# Side chains at the interface of a TsaE minibinder

A binder at this site has to satisfy two kinds of chemistry at once: a helix that presents glutamates alongside hydrophobic side chains, and neighboring strands and loops that offer both nonpolar surface and backbone groups for hydrogen bonding. The target is TsaE, a tRNA threonylcarbamoyladenosine biosynthesis protein from a Candidatus Saccharibacteria bacterium, and the binder has 65 residues.

Target sequence: MWQIESSSSDATYAIGERFGNLCRGGEVFVLSSDLGGGKTTFTKGLAAGAGCKDIVGSPSFTINRIYPCTNNRTLYHFDFYRLGDAGIVGQELKEALEEPGSIVVIEWADIVKDLLPKRSINIVFERIADNENARQLSIEYPEGMSYLITRTKK

Starting binder: NMSLAERIKDYFEVKKLAKKKLRRFRAAGEEEKAERILYLMQELQEYFYAGDWEEFQKVKRKINQ

The predicted pose of the binder on its target:
């Protein structure tokens, strides 16, 4: 378990970008917050750091998005906020998790908890009193993922 | 005239084809074709969840090309 403080949304984006730059392919990020604070900003940073391209001309918005990224990787972003059950989207998550080299980012994972692999990196965003733009990120990661943590500290 | 179950099956079958093409293009170093397939997969998904079966079929045909 490891903790980082972010002083602003720009800092949250930069933290995400550092994680993305260090991704090798196959990472699974599970993002949680008490209030909608920082998950999407972190995800945008993560995608930028991994060299992912936004798909132009697609205005919005599905529960899950597909981003082509550098080094033959694909980033899948799932947001289950508006769903009562996983249903078909649970099958989509399973397929993304099985794709070699994919990077998977999951927001609001409660309804797919049983599908989450042991390799999942859990990041909890909590507000810091006195500063509505500040967040504490608490990161729980499996053995073998220290490469993401050691270099991100800087 | 396809049932919901048939549409779901077709959706995942088309995705399977698209991912097979993605792997082939990546192995061949054809990055623009790989990005095109991912773009088409995103469109296919959007039309599937929107229930726009006519536009879904158009994207399916593009994936099959």

All structures and binding outcomes here are computed, and none is measured in an experiment. Every substitution is in the binder, and each variant is compared with the parent sequence, meaning the best design so far.

## F12Y, L38V and Q42T

What happens when F12Y, L38V and Q42T are combined?

Prediction: Predicted affinity falls sharply. In the parent, F12 on helix 1 rests against target I88, Q91, E92 and E95. On helix 2, L38 covers target I66, P68 and T74, while Q42 touches I55 and hydrogen-bonds to the I66 backbone. The variant has no reliable binding geometry, so its contacts cannot show which substitution matters.

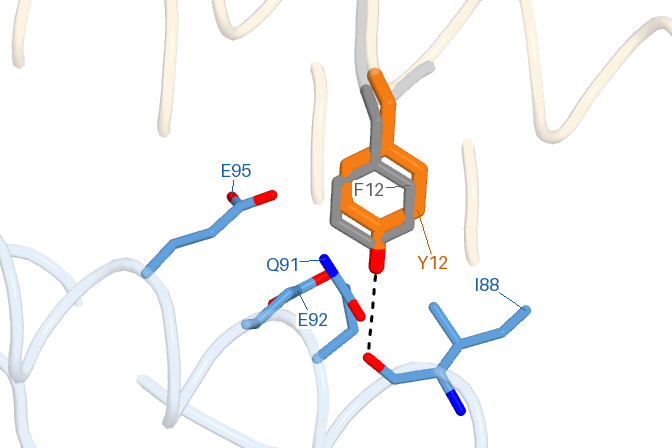
F12Y is shown with target I88, Q91, E92 and E95, with the old side chain gray, the new one orange and target residues blue. Here and below, any dashes link polar atoms that lie close in one sampled model; the description keeps to bonds found in a majority of the models.

## M41Y

How does M41Y, on helix 2, affect binding?

Prediction: The substitution is computed to be unfavorable. Methionine and tyrosine both contact target I66, so no lost contact explains this. A rigid ring may fit the strand less well than an aliphatic chain.

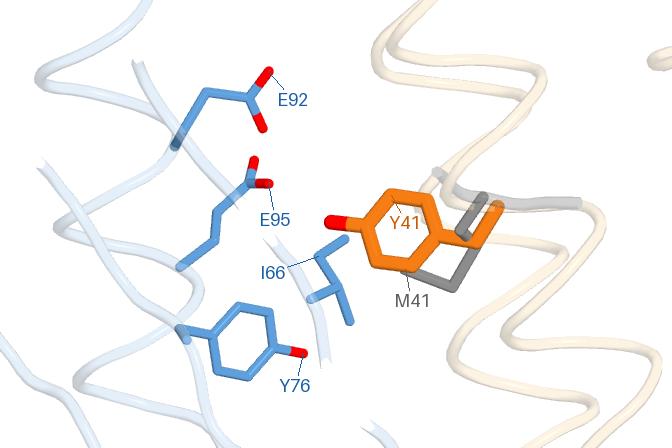
M41Y is shown with target I66, Y76, E92 and E95.

## K15G

What does K15G do on helix 1?

Prediction: Predicted affinity decreases. K15 forms salt bridges with target E92 and E95, whereas glycine makes no lasting contact. Binder Q45 also loses its hydrogen bond to the target N64 backbone. The missing charge is a likely cause, and glycine may also loosen the helix.

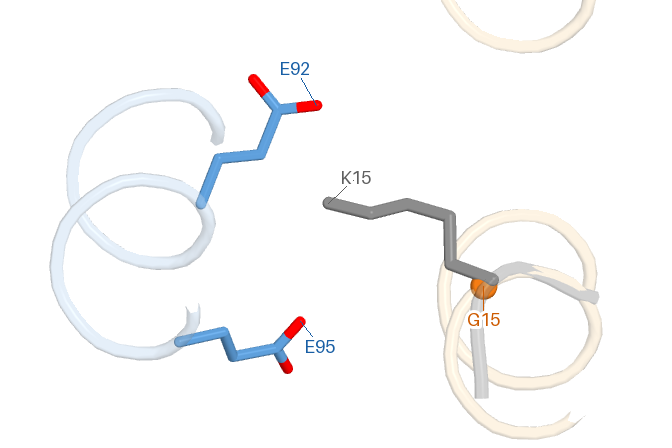
K15G is shown with target E92 and E95.

## F12E

What is the effect of F12E?

Prediction: Predicted affinity is about unchanged. The ring's packing on the target helix gives way to a negative charge near target E95. Binder K19 switches its salt bridge from target E99 to E95, which may offset the repulsion, and binder M41 leaves target I66. The parent keeps F12, although the ring appears dispensable.

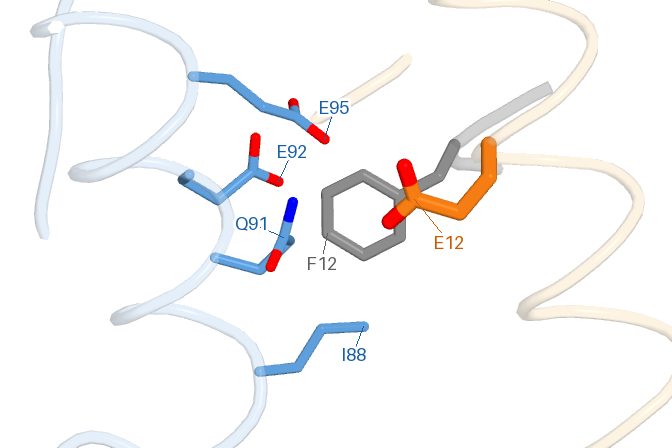
F12E is shown with target I88, Q91, E92 and E95.

## E46A

How does E46A, on helix 2, compare?

Prediction: Computed affinity holds steady. Glutamate lies against target T62, and alanine touches P59 in the same loop. Binder Q42 gains a hydrogen bond to the target N64 backbone. The acid seems to contribute little, but with no gain, E46 stays.

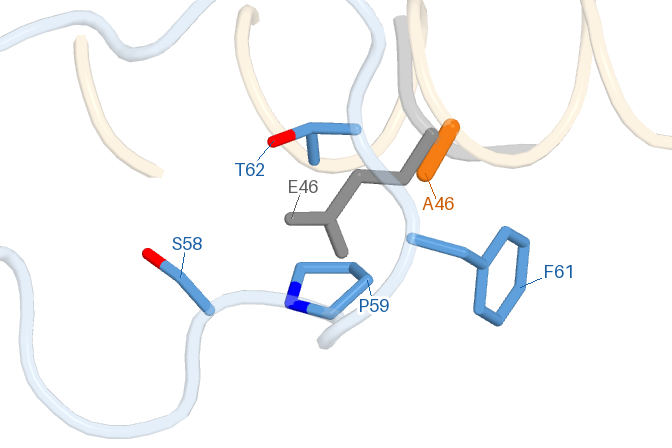
E46A is shown with target S58, P59, F61 and T62.

## E35D, L38Q and Q42N

What follows from E35D, L38Q and Q42N on helix 2?

Prediction: Predicted affinity falls steeply. D35 keeps the salt bridge to target K53 but touches I55 instead of P68. Q38 also moves to target I55, abandoning I66, P68 and T74, and N42 bonds to S58 instead of the I66 backbone. Binder R26 loses its backbone hydrogen bonds to target N72 and R73. Shorter or more polar side chains may let the binder slip off the strands, though no substitution is isolated.

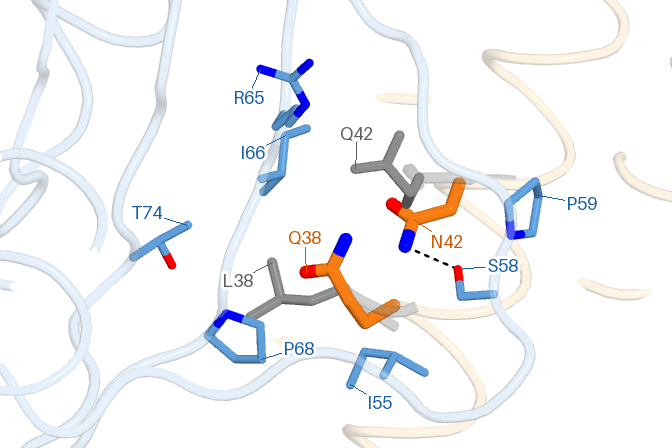
Q42N and L38Q are shown with target I55, S58, P59, R65, I66, P68 and T74.

## K19R

What does K19R change on helix 1?

Prediction: Predicted affinity rises. Lysine forms a salt bridge with target E99. Arginine pairs with both E95 and E99, lies against E95 and hydrogen-bonds to target Y76, while binder Y39 gains contact with target P68. The broad guanidinium group probably helps by serving several partners at once. K19R enters the parent sequence.

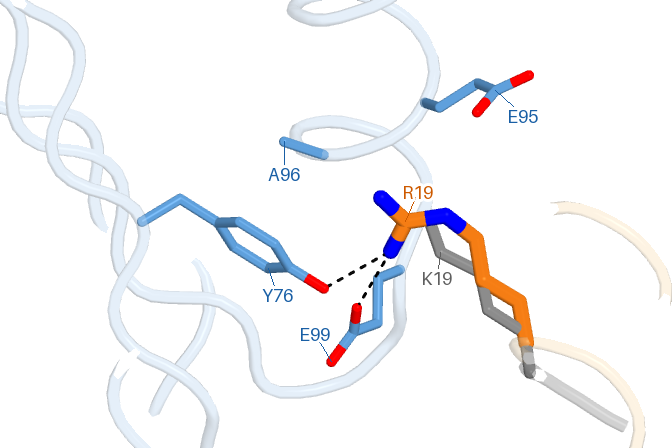
K19R is shown with target Y76, E95, A96 and E99.

## L38M, E46K and Y49E

How do L38M, E46K and Y49E act together?

Prediction: They are computed to be strongly unfavorable. In the current parent, L38 covers the target strands, E46 bonds to target S58 and touches F61, and Y49 contacts I63 and hydrogen-bonds to E92. The variant's placement is too uncertain to assign new contacts. An acid at position 49 could repel target E92, but the three effects cannot be separated.

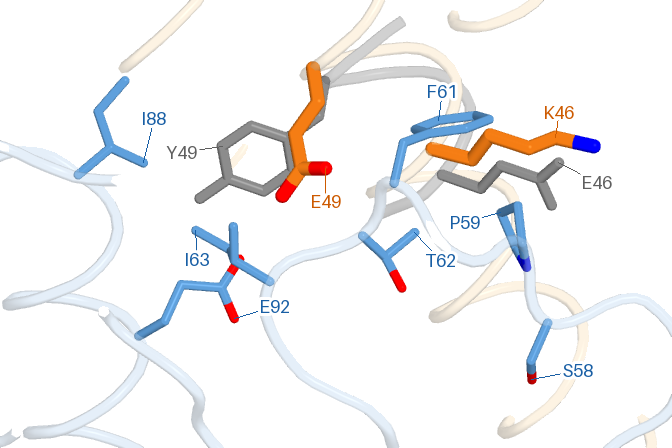
Y49E and E46K are shown with target S58, P59, F61, T62, I63, I88 and E92.

## F12Y, L22Q and L38I

What comes of combining F12Y, L22Q and L38I?

Prediction: Predicted affinity decreases greatly. Y12 keeps the phenylalanine's contacts and adds a hydrogen bond to the target I88 backbone. Q22, like leucine, only grazes target T74 and E99, and I38 retains the leucine's partners. Target E99, which pairs with binder R26 in this parent, switches to binder R23. These modest shifts do not explain so large a loss.

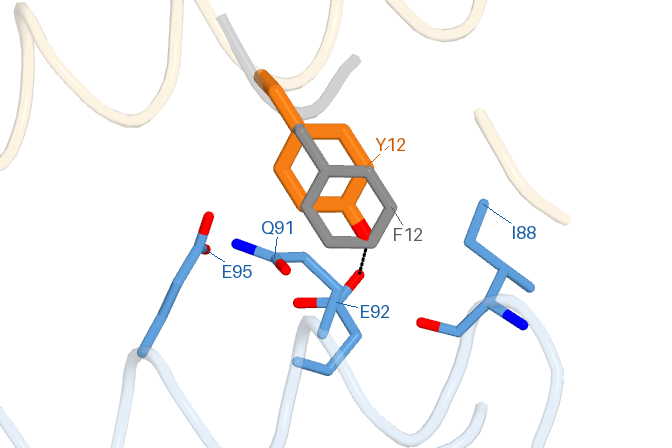
F12Y is shown with target I88, Q91, E92 and E95.

## F12L, R26Y and A50M

How does the binder respond to F12L, R26Y and A50M?

Prediction: Predicted affinity falls a long way. L12 still reaches target I88 and Q91 but not E92 or E95, and M50 loses the alanine's contact with target F61. On helix 1, Y26 retains hydrogen bonds to target N72, R73 and T74 but cannot form arginine's salt bridge with E99. Binder K15 also loses its bridge to target E95. Reduced charge pairing may contribute to the combined result.

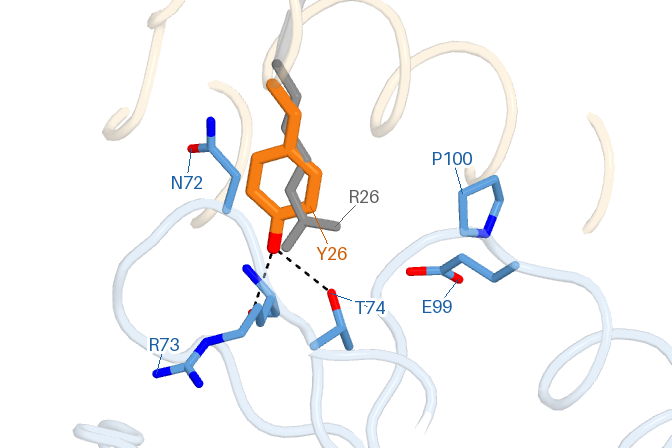
R26Y is shown with target N72, R73, T74, E99 and P100.

## R19H, L22K and Q45H

What do R19H, L22K and Q45H do as a group?

Prediction: The combination is computed to be unfavorable. H19 touches target Y76 and E99 without arginine's salt bridges or hydrogen bond. Binder K22 and R23 now pair with target E99, while binder R26 no longer does. H45 bonds to target N64 and E92 but gives up the N64 backbone. The new pairings apparently fail to make up for those lost.

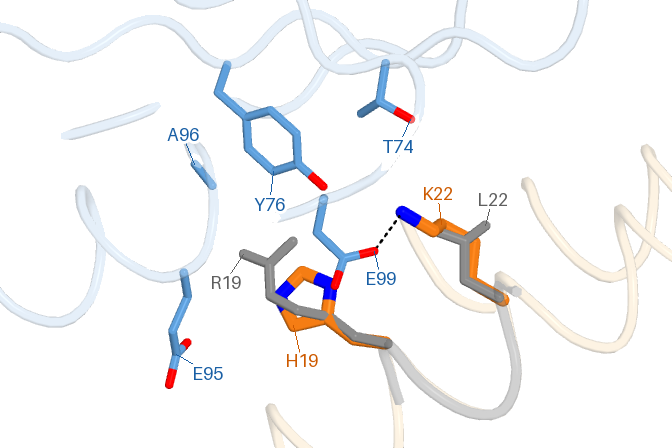
R19H and L22K are shown with target T74, Y76, E95, A96 and E99.

## K16F, R26Y and Q42F

What happens with the aromatic substitutions K16F, R26Y and Q42F?

Prediction: There is a large decrease in predicted affinity. Position 16 makes no stable contact before or after. Y26 keeps hydrogen bonds to target N72 and T74 but loses R73 and E99. F42 cannot bond to the target I66 backbone and settles on V56 and P59, while binder L38 and Y39 lose target I66 and P68, respectively. Together, these changes suggest that helix 2 is displaced from the strands.

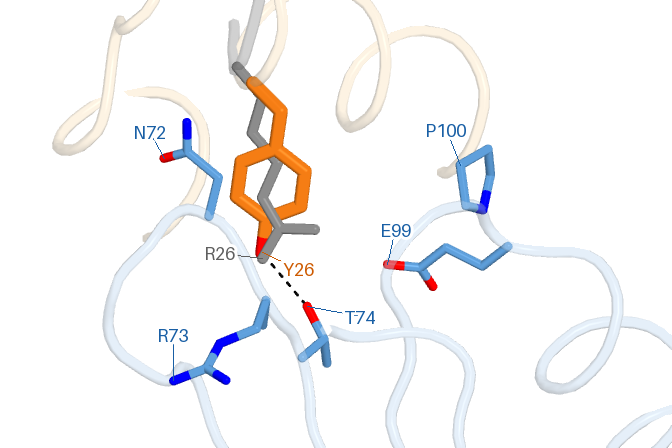
R26Y is shown with target N72, R73, T74, E99 and P100.

## K15R

How does K15R affect binding?

Prediction: Predicted affinity increases. Lysine pairs with target E92 and E95, while arginine pairs with E95 and lies against E92. Binder Q45 gains target I66, and binder Y49 loses target I63. The contacts do not clearly explain the gain, though arginine may cover the acidic helix better. The parent sequence takes on K15R.

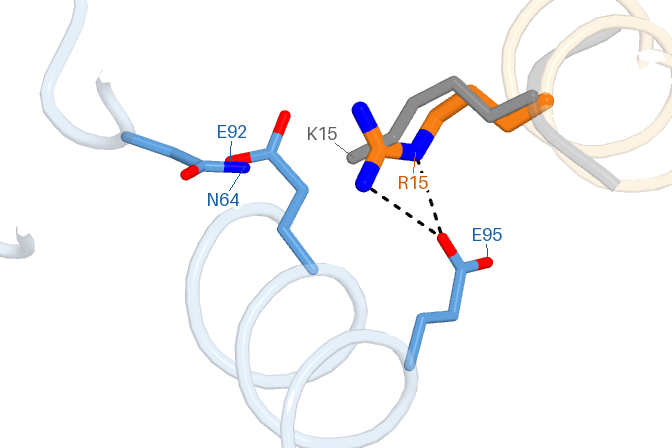
K15R is shown with target N64, E92 and E95.

## R26S

What is the result of R26S?

Prediction: Predicted affinity falls markedly. Arginine hydrogen-bonds to target T74 and the N72 and R73 backbone, and forms a salt bridge with E99. Serine merely touches N72, and binder Q45 loses target I66. This single substitution suggests that arginine's reach and charge anchor this end of the interface, consistent with both R26Y variants.

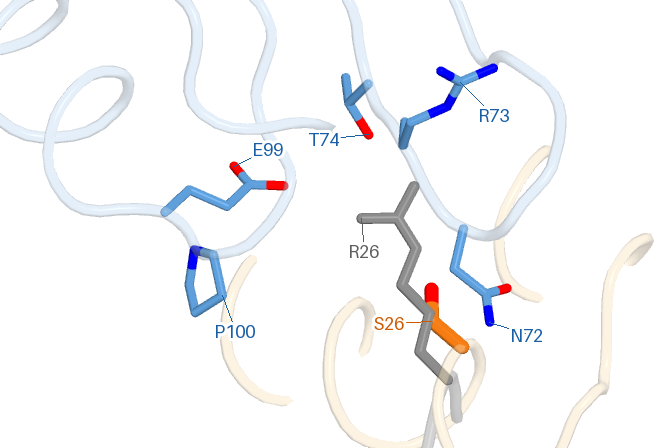
R26S is shown with target N72, R73, T74, E99 and P100.

## A27E, M41I and F48Y

How do A27E, M41I and F48Y fare together?

Prediction: The set is computed to be favorable. Neither residue at position 27 holds a target contact. I41 keeps the methionine's contact with target I66, and Y48 keeps the phenylalanine's with I88. Binder Y11 gains target I88, while binder Q45 loses target I66. A closer hydrophobic fit is plausible, but no single substitution can be credited. All three are carried forward.

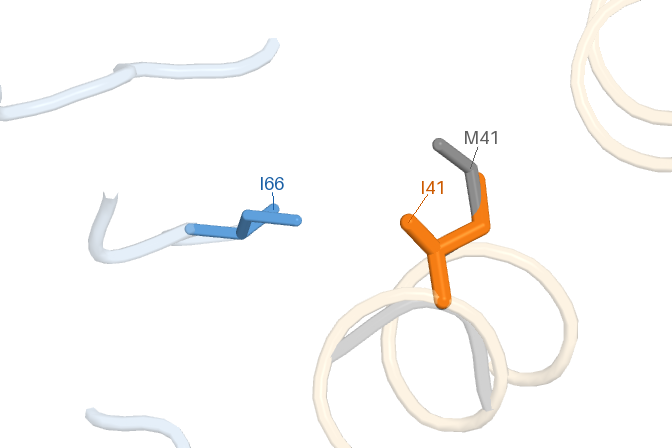
M41I is shown with target I66.

## E46N

What does E46N do beside the target loop?

Prediction: Predicted affinity stays much the same. Glutamate rests on target T62, whereas asparagine only brushes F61 and T62. As with E46A, the position seems tolerant, and the parent keeps E46.

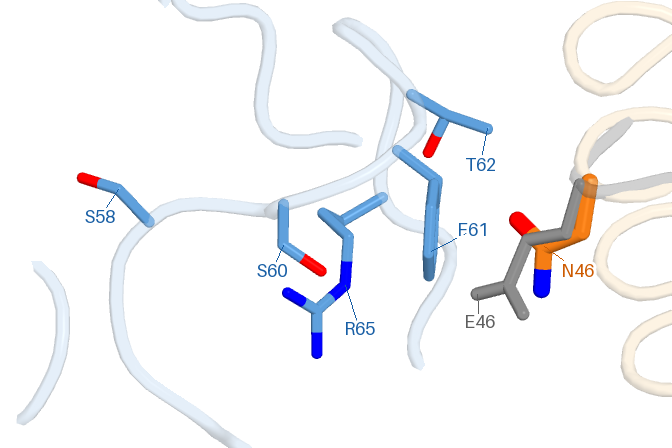
E46N is shown with target S58, S60, F61, T62 and R65.

## What this target wants

The best design carries K15R, K19R, A27E, M41I and F48Y. It has a confidently modelled interface and far higher predicted affinity than the start.

Final binder: NMSLAERIKDYFEVRKLARKKLRRFREAGEEEKAERILYLIQELQEYYYAGDWEEFQKVKRKINQ

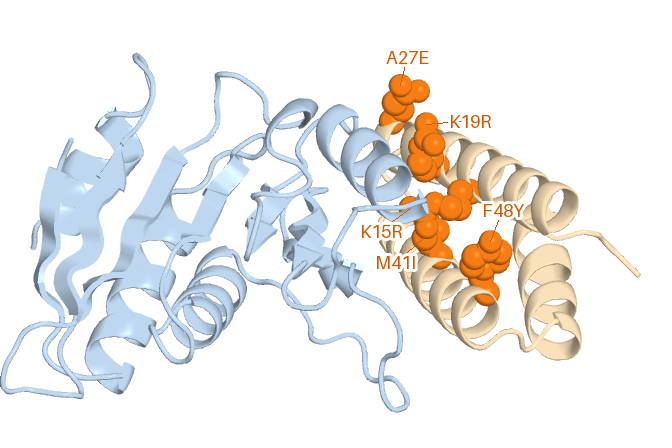
The final complex shows the target in pale blue and the binder in pale orange, with side chains that differ from the start as orange spheres.

The predictions favor arginine at binder positions 15, 19 and 26. In the final model, R15 and R19 pair with target E95, while R26 pairs with E99 and hydrogen-bonds to N72, R73 and T74. Each of these positions is supported by a single-substitution variant.

On helix 2, the favored design places aliphatic L38 and I41 over target I66, with Q42 and Q45 bonding to the strand backbone and E35 pairing with target K53. Binder I8, Y11, F12, Y48 and Y49 gather around target I88, and Y11 and Y49 also hydrogen-bond to E92. Support here comes mostly from contacts and combined substitutions. Position 46 tolerates alanine or asparagine, and position 12 tolerates glutamate.

The predictions argue against glycine at binder position 15, serine at 26 and tyrosine at 41. They also suggest caution with L38 and Q42: every variant that alters either has much lower predicted affinity, although neither is ever changed alone.